# Substitutions in a minibinder against the phosphatase PhoE

A helix-borne tryptophan marks one side of this site on the phosphatase PhoE from Insulibacter thermoxylanivorax, beside a strand and loops that mix hydrophobic and charged residues. A 63-residue minibinder was varied against this surface. All structures and binding effects described here were computed, not measured in a laboratory.

Target sequence: MTILGLIRHGVTDWNAAGKIQGQTDIPLNSEGRRQAEVLADWLQQDGIPWDAIYSSDLQRAYKTASIIADTLQLPQVQIDPRIRERSFGHAEGLTAEERVARYGESLEGAGMEAEERIIARGKQFLDDLLSAKSGKRILIVSHGGFLKRFNKLLIPDLPDAYIDNASLTIVKQEGNGWALKLHNFVAHRIRD

Starting binder sequence: FLESLMEAAEEDFSPPRRRALVYSIIEIINPEEFEELVEVLDRMSDEEIEELLEYLRENYRFR

Backbone model:
């Protein structure tokens, strides 16, 4: 049965500054690289024989995936733009206060990507992935907003919770659904 | 989903995975105290983690 390891990219300077990134291509910072290295080492010790790794085409996700792939000696990272973060349009680069001040709570004037569109591209990615990689163990490096919705496609009852930078969630396909095997695990939170 | 995590705890995983499972379970069942508990959990031996995992399985089986 198929196993998915779902990873949010490591931290960027805009994460640290509380600025919404969306599809603005902010790079992983030095702490984000460290977080990816710690997670990669943990995955190697954990010993699951992962078969492939996917990433969004945004550099913070791709670099996180590349660090992990190098440590685990996986094939080249497979890029898929369908697992990009939610676009926040003109709100990208603003803090929470600035967004609310300029656009209000709803962000209506910002040109934000519709919820339905995020879910639709997630479903398309999942369907194609399961067709191509049935029975494989696949790592997927993406973003907090995307993964929040993607994880609920897999496990609808999952409580609303943070998806931390460089966290790992593992799900295993069982019947017509998915079973949660590890949730929002943060390798860099525990002692080195 | 909590039942799936408890079932995962019965599988023969490596000590790092079994420790990670305890973190996942505690974050779900007690999110308000999780941040306070992280440092304590990190210092526990693998044996203490196994004891805690067994306690969690027995006390949260029907959630």
């Amino acid at each position: 049965m198929t196993i998915l390891g779902l990873i949010r990219h490591g931290v960027t300077d805009w994460n640290a500054a509380g600025k919404i990134q969306g599809q603005t291509d902010i790079p992983l910072n030095s702490e984000g690289r460290r977080q990816a290295e710690v997670l990669a080492d943990w995955l190697q010790q954990d010993g699951i024989p992962w078969d492939a790794i996917y990433s969004s085409d945004l550099q913070r996700a791709y670099k996180t995936a590349s660090i992990i792939a190098d440590t685990l000696q996986l094939p080249q990272v497979q890029i898929d733009p369908r697992i990009r973060e939610r676009s926040f349009g003109h709100a990208e680069g603003l803090t929470a206060e600035e967004r609310v001040a300029r656009y209000g709570e709803s962000l209506e004037g910002a040109g934000m990507e519709a919820e339905e569109r995020i879910i639709a591209r997630g479903k398309q990615f999942l369907d194609d992935l399961l067709s191509a990689k049935s029975g494989k163990r696949i790592l997927i490096v993406s973003h907090g907003g995307f993964l929040k919705r993607f994880n609920k496609l897999l496990i609808p009852d999952l409580p609303d919770a943070y998806i931390d930078n460089a966290s790992l969630t593992i799900v295993k396909q069982e019947g017509n659904g998915w079973a949660l095997k590890l949730h929002n695990f943060v390798a860099h939170r525990i002692r080195d | 989903f909590l039942e799936s995590l408890m079932e995962a705890a019965e599988e023969d995983f490596s000590p790092p995975r079994r420790r990670a499972l305890v973190y996942s379970i505690i974050e779900i069942i007690n999110p308000e105290e999780f941040e306070e508990l992280v440092e304590v959990l990190d210092r526990m031996s693998d044996e203490e983690i196994e004891e805690l995992l067994e306690y969690l399985r027995e006390n949260y089986r029907f959630r």

Each step was compared with the parent sequence, the best design up to that point. Substitutions always refer to the binder.

## Helix 2 and its neighbours

Step 1 made R17→I + L21→F + I28→L in helix 2. R17 had formed a salt bridge with target D46 and touched W42, while L21 lay against target L182 and I28 against H183. The variant was less likely to bind, by the model. It could not be placed reliably, so the lost salt bridge was only one possible cause.

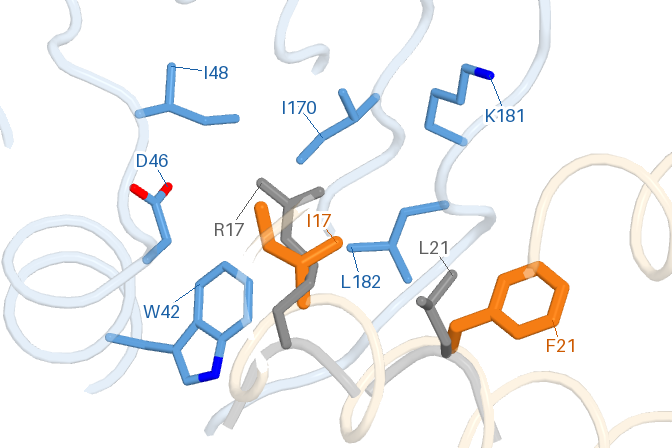
R17→I and L21→F near target W42, D46 and L182, with old side chains gray, new ones orange and target residues blue. Here and below, any dashes link polar atoms that lie close in one sampled model; the discussion ignores those that don't recur across predictions.

Step 2 combined S4→E + P16→L + E27→K. S4, in helix 1, had touched target A179 and L180; in helix 2, P16 met W42, and E27 hydrogen-bonded to N184 near the like-charged D164. Predicted to bind more tightly, this design became the parent sequence. E4 added a hydrogen bond to the target's L180 backbone, L16 extended to Q45 and D46, and K27 paired with D164 while bonding to the N184 backbone. Any of these could have helped.

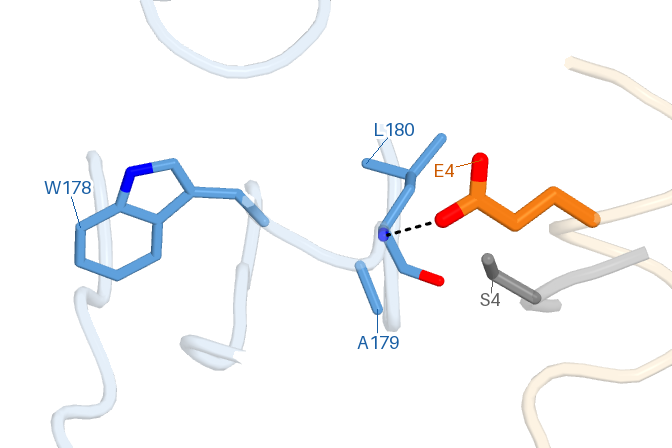
S4→E beside target W178, A179 and L180.

Step 3, E4→W, replaced the glutamate bonded to the target's L180 backbone. A weaker binder was expected. The tryptophan rested on target I155 and L180, but its hydrophobic contact apparently did not make up for the missing hydrogen bond.

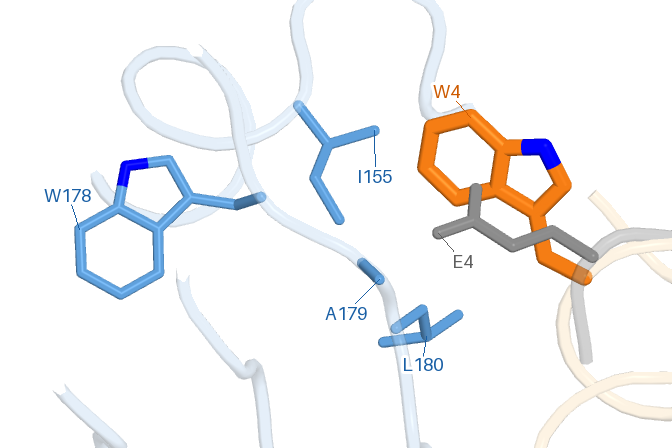
E4→W near target I155, A179 and L180.

## Helix 3 and the opposite end of the interface

Step 4, F34→L, changed a helix 3 residue that lay against target R189. Binding was predicted to weaken. Leucine kept no stable contact with the target, and E4 lost its backbone hydrogen bond. An aromatic face may suit the arginine better here.

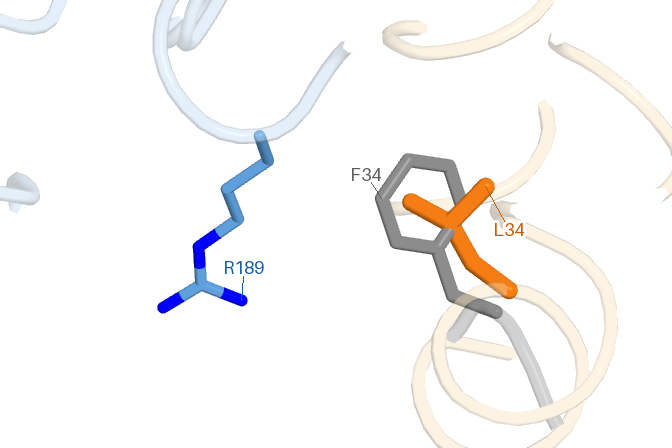
F34→L beside target R189.

Step 5 introduced E4→N + F13→N + R17→A. E4 had bonded to the target's L180 backbone, loop residue F13 had touched K181, and R17 had met D46 and I48. By the model, this variant was far less likely to bind. N4 lacked the hydrogen bond, N13 left the target, and A17 only grazed W42 and D46. These losses, including the salt bridge, could not be weighed separately.

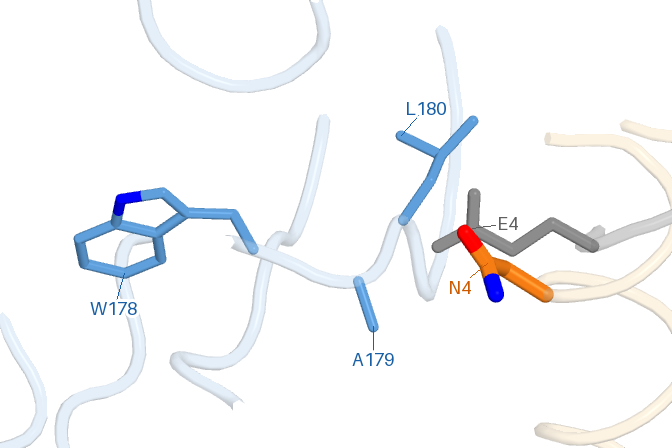
E4→N beside target W178, A179 and L180.

Step 6 made F1→M + L21→T + R61→G. The N-terminal F1 had sat against target L158, P159 and L180, L21 had brushed K181 and L182, and loop residue R61 had no lasting contact. Predicted binding was essentially unchanged, and the parent sequence stayed. M1 covered the same hydrophobic patch, while T21 and G61 remained peripheral. Binder S24 and I28 regained contact with target H183, whereas A20 lost L182.

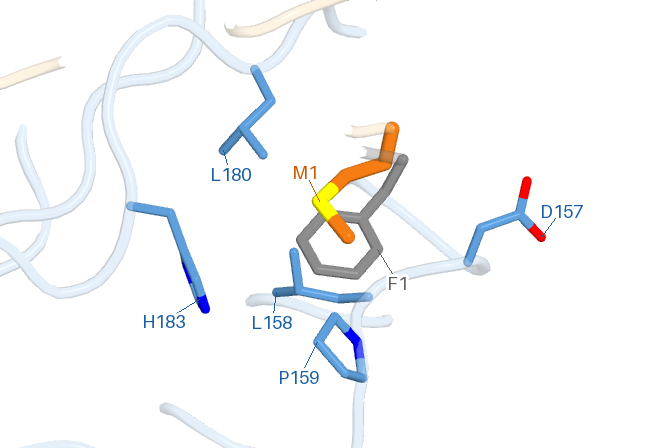
F1→M near target L158, P159 and L180.

Step 7 comprised E10→D + K27→H + V38→Y. E10, in helix 1, had formed salt bridges with target K172 and K181, K27 had paired with D164, and V38, in helix 3, had touched R189. The result was expected to be a weaker binder. Y38 bonded to the target's R189 backbone and reached I190, but the shorter D10 and largely neutral H27 lost their salt bridges, which may have outweighed that gain.

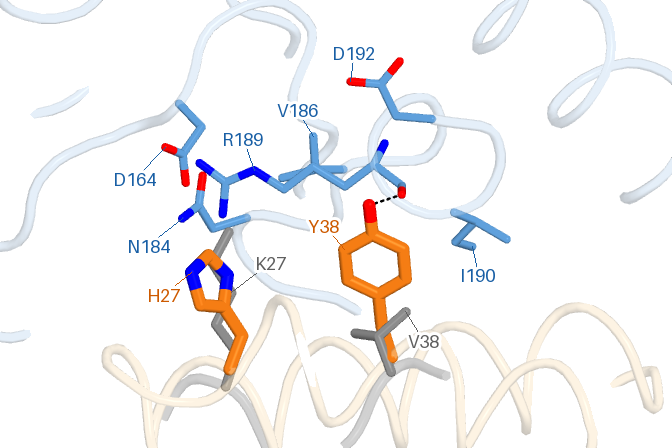
V38→Y and K27→H near target D164, N184, R189 and I190.

## The central strand and the tryptophan patch

Step 8 made A8→L + L16→I + R17→E. A8, in helix 1, had touched target K181 and hydrogen-bonded to it through the backbone; L16 covered W42, Q45 and D46, and R17 paired with D46. The model made binding much less likely and gave no dependable complex. Crowding at position 8 and an acid facing target D46 were both plausible causes.

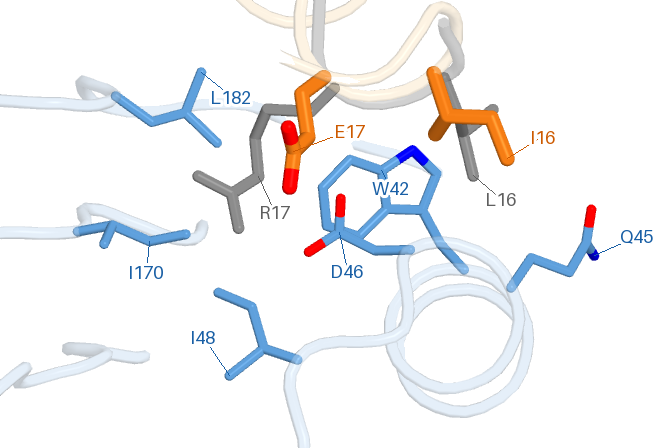
R17→E and L16→I near target W42, Q45 and D46, with the variant laid onto the earlier design's pose.

In step 9, A8→M alone changed the alanine against target K181. A far weaker binder was expected, again with no reliable placement. Helix 1 probably lies too close to the target strand here to accommodate a long side chain.

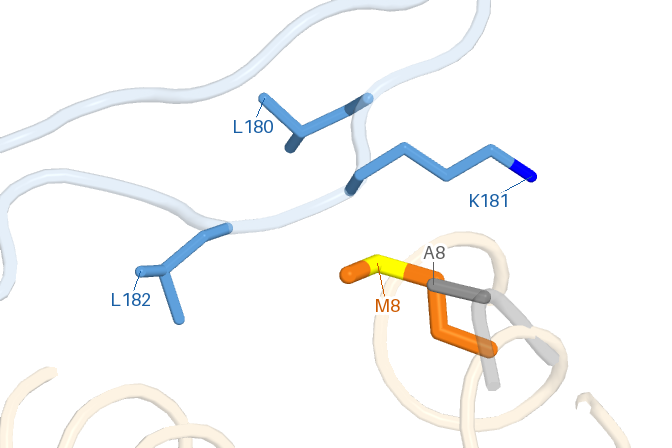
A8→M beside target L180, K181 and L182.

Step 10, L16→P, restored the starting residue where leucine had spanned target W42, Q45 and D46. The variant was predicted to bind much more weakly. Proline reached only W42, and binder Y23 lost target F185, suggesting that leucine's broader coverage helped seat helix 2.

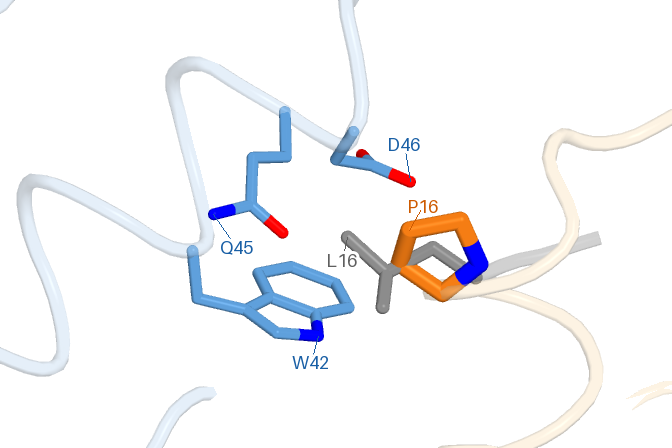
L16→P against target W42, Q45 and D46.

## The N-terminus and the charged loops

Step 11 combined F1→M + L21→T + V38→L. F1 had covered target L158, P159 and L180, L21 had skimmed K181 and L182, and V38 had met R189. This design was expected to be a much stronger binder and became the parent sequence. The contact changes echoed step 6, with L38 still against target R189. Since step 6 shared M1 and T21, the difference pointed to V38→L, although that variant also carried G61. Leucine may fit the arginine's aliphatic stem better, but the contacts alone did not explain the gain.

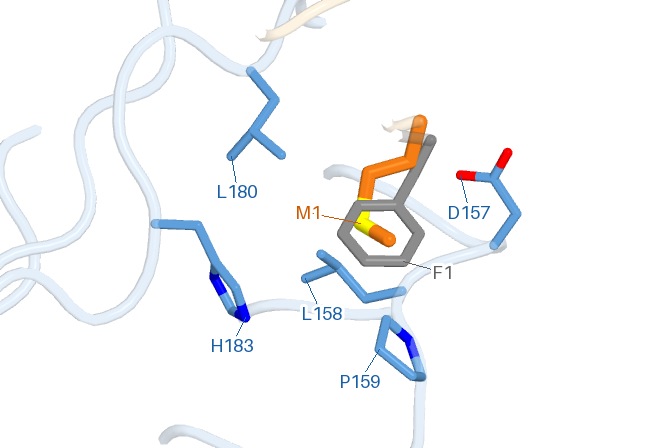
F1→M beside target L158, P159 and L180.

Step 12 made E4→F + T21→F + K27→H. E4 now only grazed target I155 and W178 to L180, T21 brushed K181 and L182, and K27 paired with D164. Weaker binding was predicted. F4 spread across target I155, D157, L158, P159 and L180, and F21 met K181, but H27 formed no salt bridge. The added aromatic contact apparently failed to offset this loss and shifts elsewhere, including M1 leaving target L180.

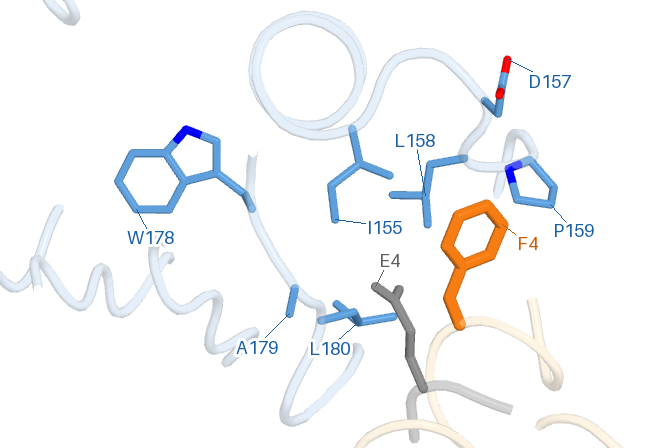
E4→F near target I155, L158, P159 and L180.

Step 13 introduced M1→F + K27→E + L38→R. M1 had occupied the target's L158, P159 and L180 patch, K27 had paired with D164, and L38 had lain along R189. The variant was far less likely to bind, by the model. F1 kept the patch, but E27 faced a like charge and R38 left target R189, possibly repelled by it. Binder D42 also lost its salt bridge to R189.

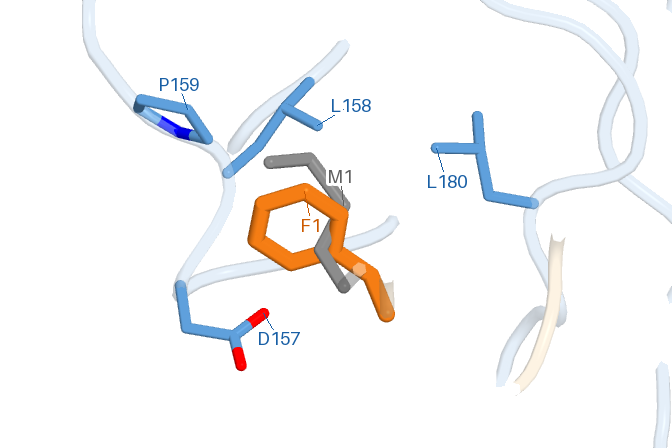
M1→F beside target L158, P159 and L180.

Step 14 comprised L16→V + K27→Y + E35→L. L16 had covered target W42, K27 had bridged to D164, and E35, in helix 3, had lightly touched I190. Predicted binding was much weaker, and no trustworthy complex emerged. Shortening residue 16 and removing the charge at 27 may both have contributed.

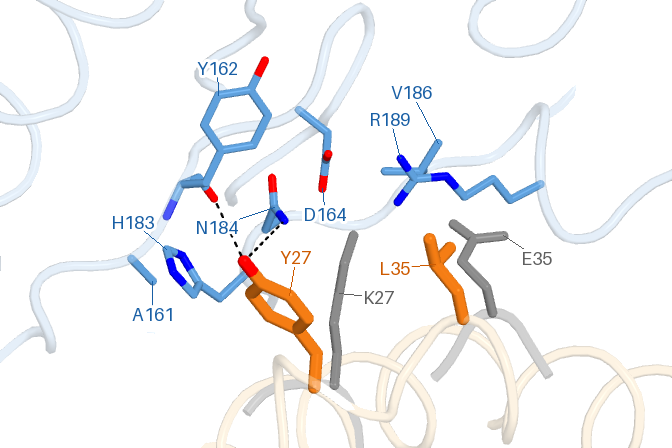
K27→Y and E35→L near target D164, N184 and R189.

Step 15, K27→E, changed only the lysine that engaged target D164 and the N184 backbone. The design was expected to be a far weaker binder. Glutamate still hydrogen-bonded to target N184 but put a negative charge near D164, so trading attraction for repulsion was the likely cause. At target R189, binder E35 replaced D42 as the salt-bridge partner.

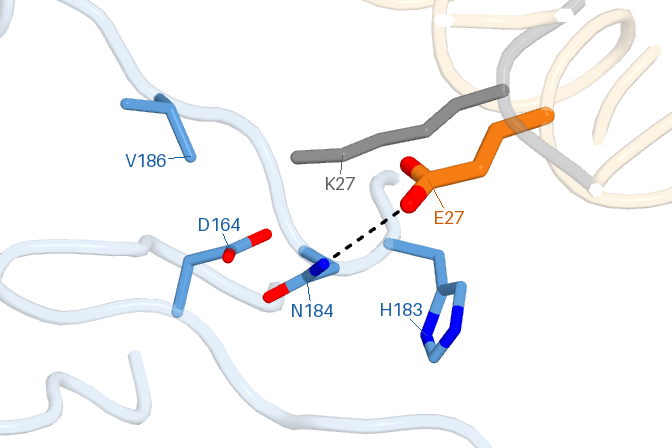
K27→E near target D164, H183 and N184.

## The connecting loop and helix 2

Step 16, D12→A, altered a residue just after helix 1 that had no persistent target contact. The variant was predicted to bind more tightly and became the parent sequence. Alanine made no steady contact either, so the interface offered no explanation; an effect on the binder's own conformation was possible.

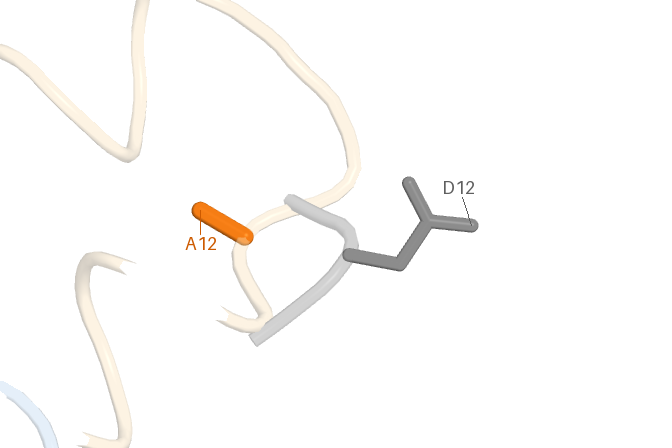
D12→A, with no target residue close enough to be drawn.

Step 17 made L16→I + R17→M + I28→V, where the old residues had covered target W42, paired with D46 and touched H183, respectively. By the model, binding became less likely. I16 kept leucine's partners, but M17 exchanged the salt bridge for contact with target W42, and the shorter V28 scarcely reached H183. Either change might have been costly.

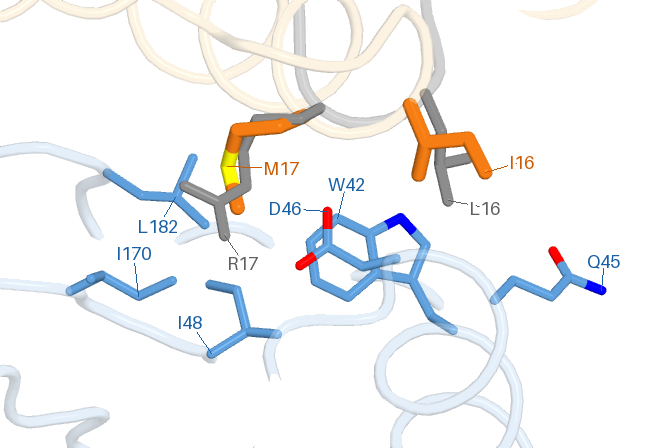
L16→I and R17→M near target W42, Q45 and D46.

Step 18 combined F13→W + R17→Y + I28→Q. F13 by then had no stable contact, R17 paired with target D46, and I28 rested on H183. The variant was predicted to bind more weakly. W13 hydrogen-bonded to target D46 and touched I48, and Y17 bonded to the K181 backbone, while Q28 only brushed P159 and H183. The new bonds apparently did not replace the salt bridge and hydrophobic contact.

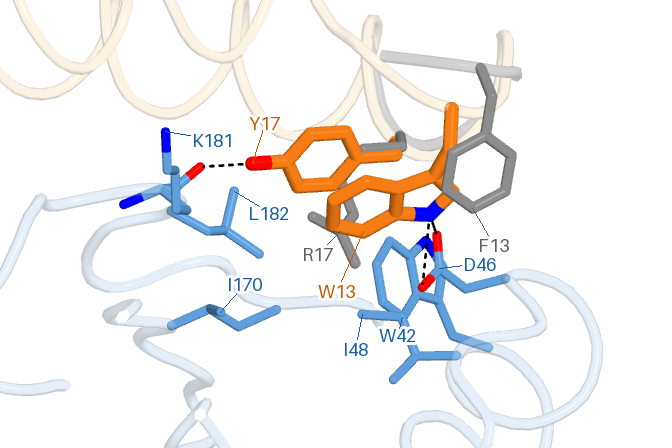
R17→Y and F13→W near target D46, I48 and K181.

## The complete interface

The best design came from step 16 and carried F1→M + S4→E + D12→A + P16→L + L21→T + E27→K + V38→L. It was expected to be a much stronger binder than the starting design, and its interface was modelled with confidence.

Final binder sequence: MLEELMEAAEEAFSPLRRRATVYSIIKIINPEEFEELLEVLDRMSDEEIEELLEYLRENYRFR

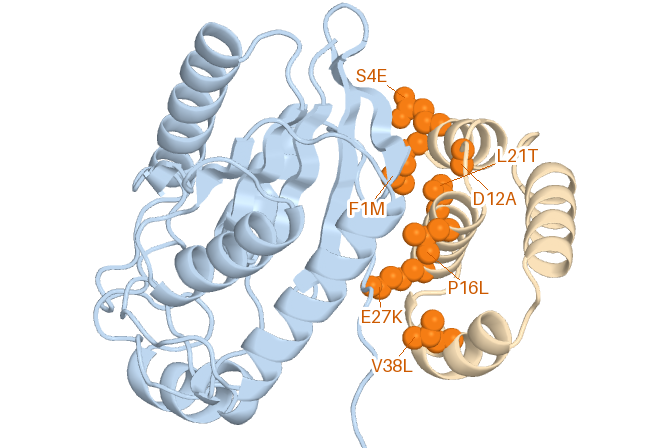
The final complex, with the target pale blue, the binder pale orange and side chains differing from the start as orange spheres.

The predictions most clearly favored leucine at binder position 16 over target W42, lysine at 27 opposite D164, and a small alanine at 8 against K181. They also favored leucine at 38 and phenylalanine at 34 near target R189, and glutamate over tryptophan at 4 beside the L180 backbone. Arginine at 17, paired with target D46, was retained throughout; every variant lacking it fared worse, although each carried other substitutions.

Hydrophobic residues completed the modelled interface: methionine or phenylalanine at binder position 1 on target L158, P159 and L180, L5 along the strand, A20 on W42 and F185, and I28 on H183. Binder S24 bonded to the target's H183 backbone, and D42 paired with R189. The predictions argued against bulk at position 8, proline at 16, an acid facing target D164, and giving up salt bridges for extra aromatic contact.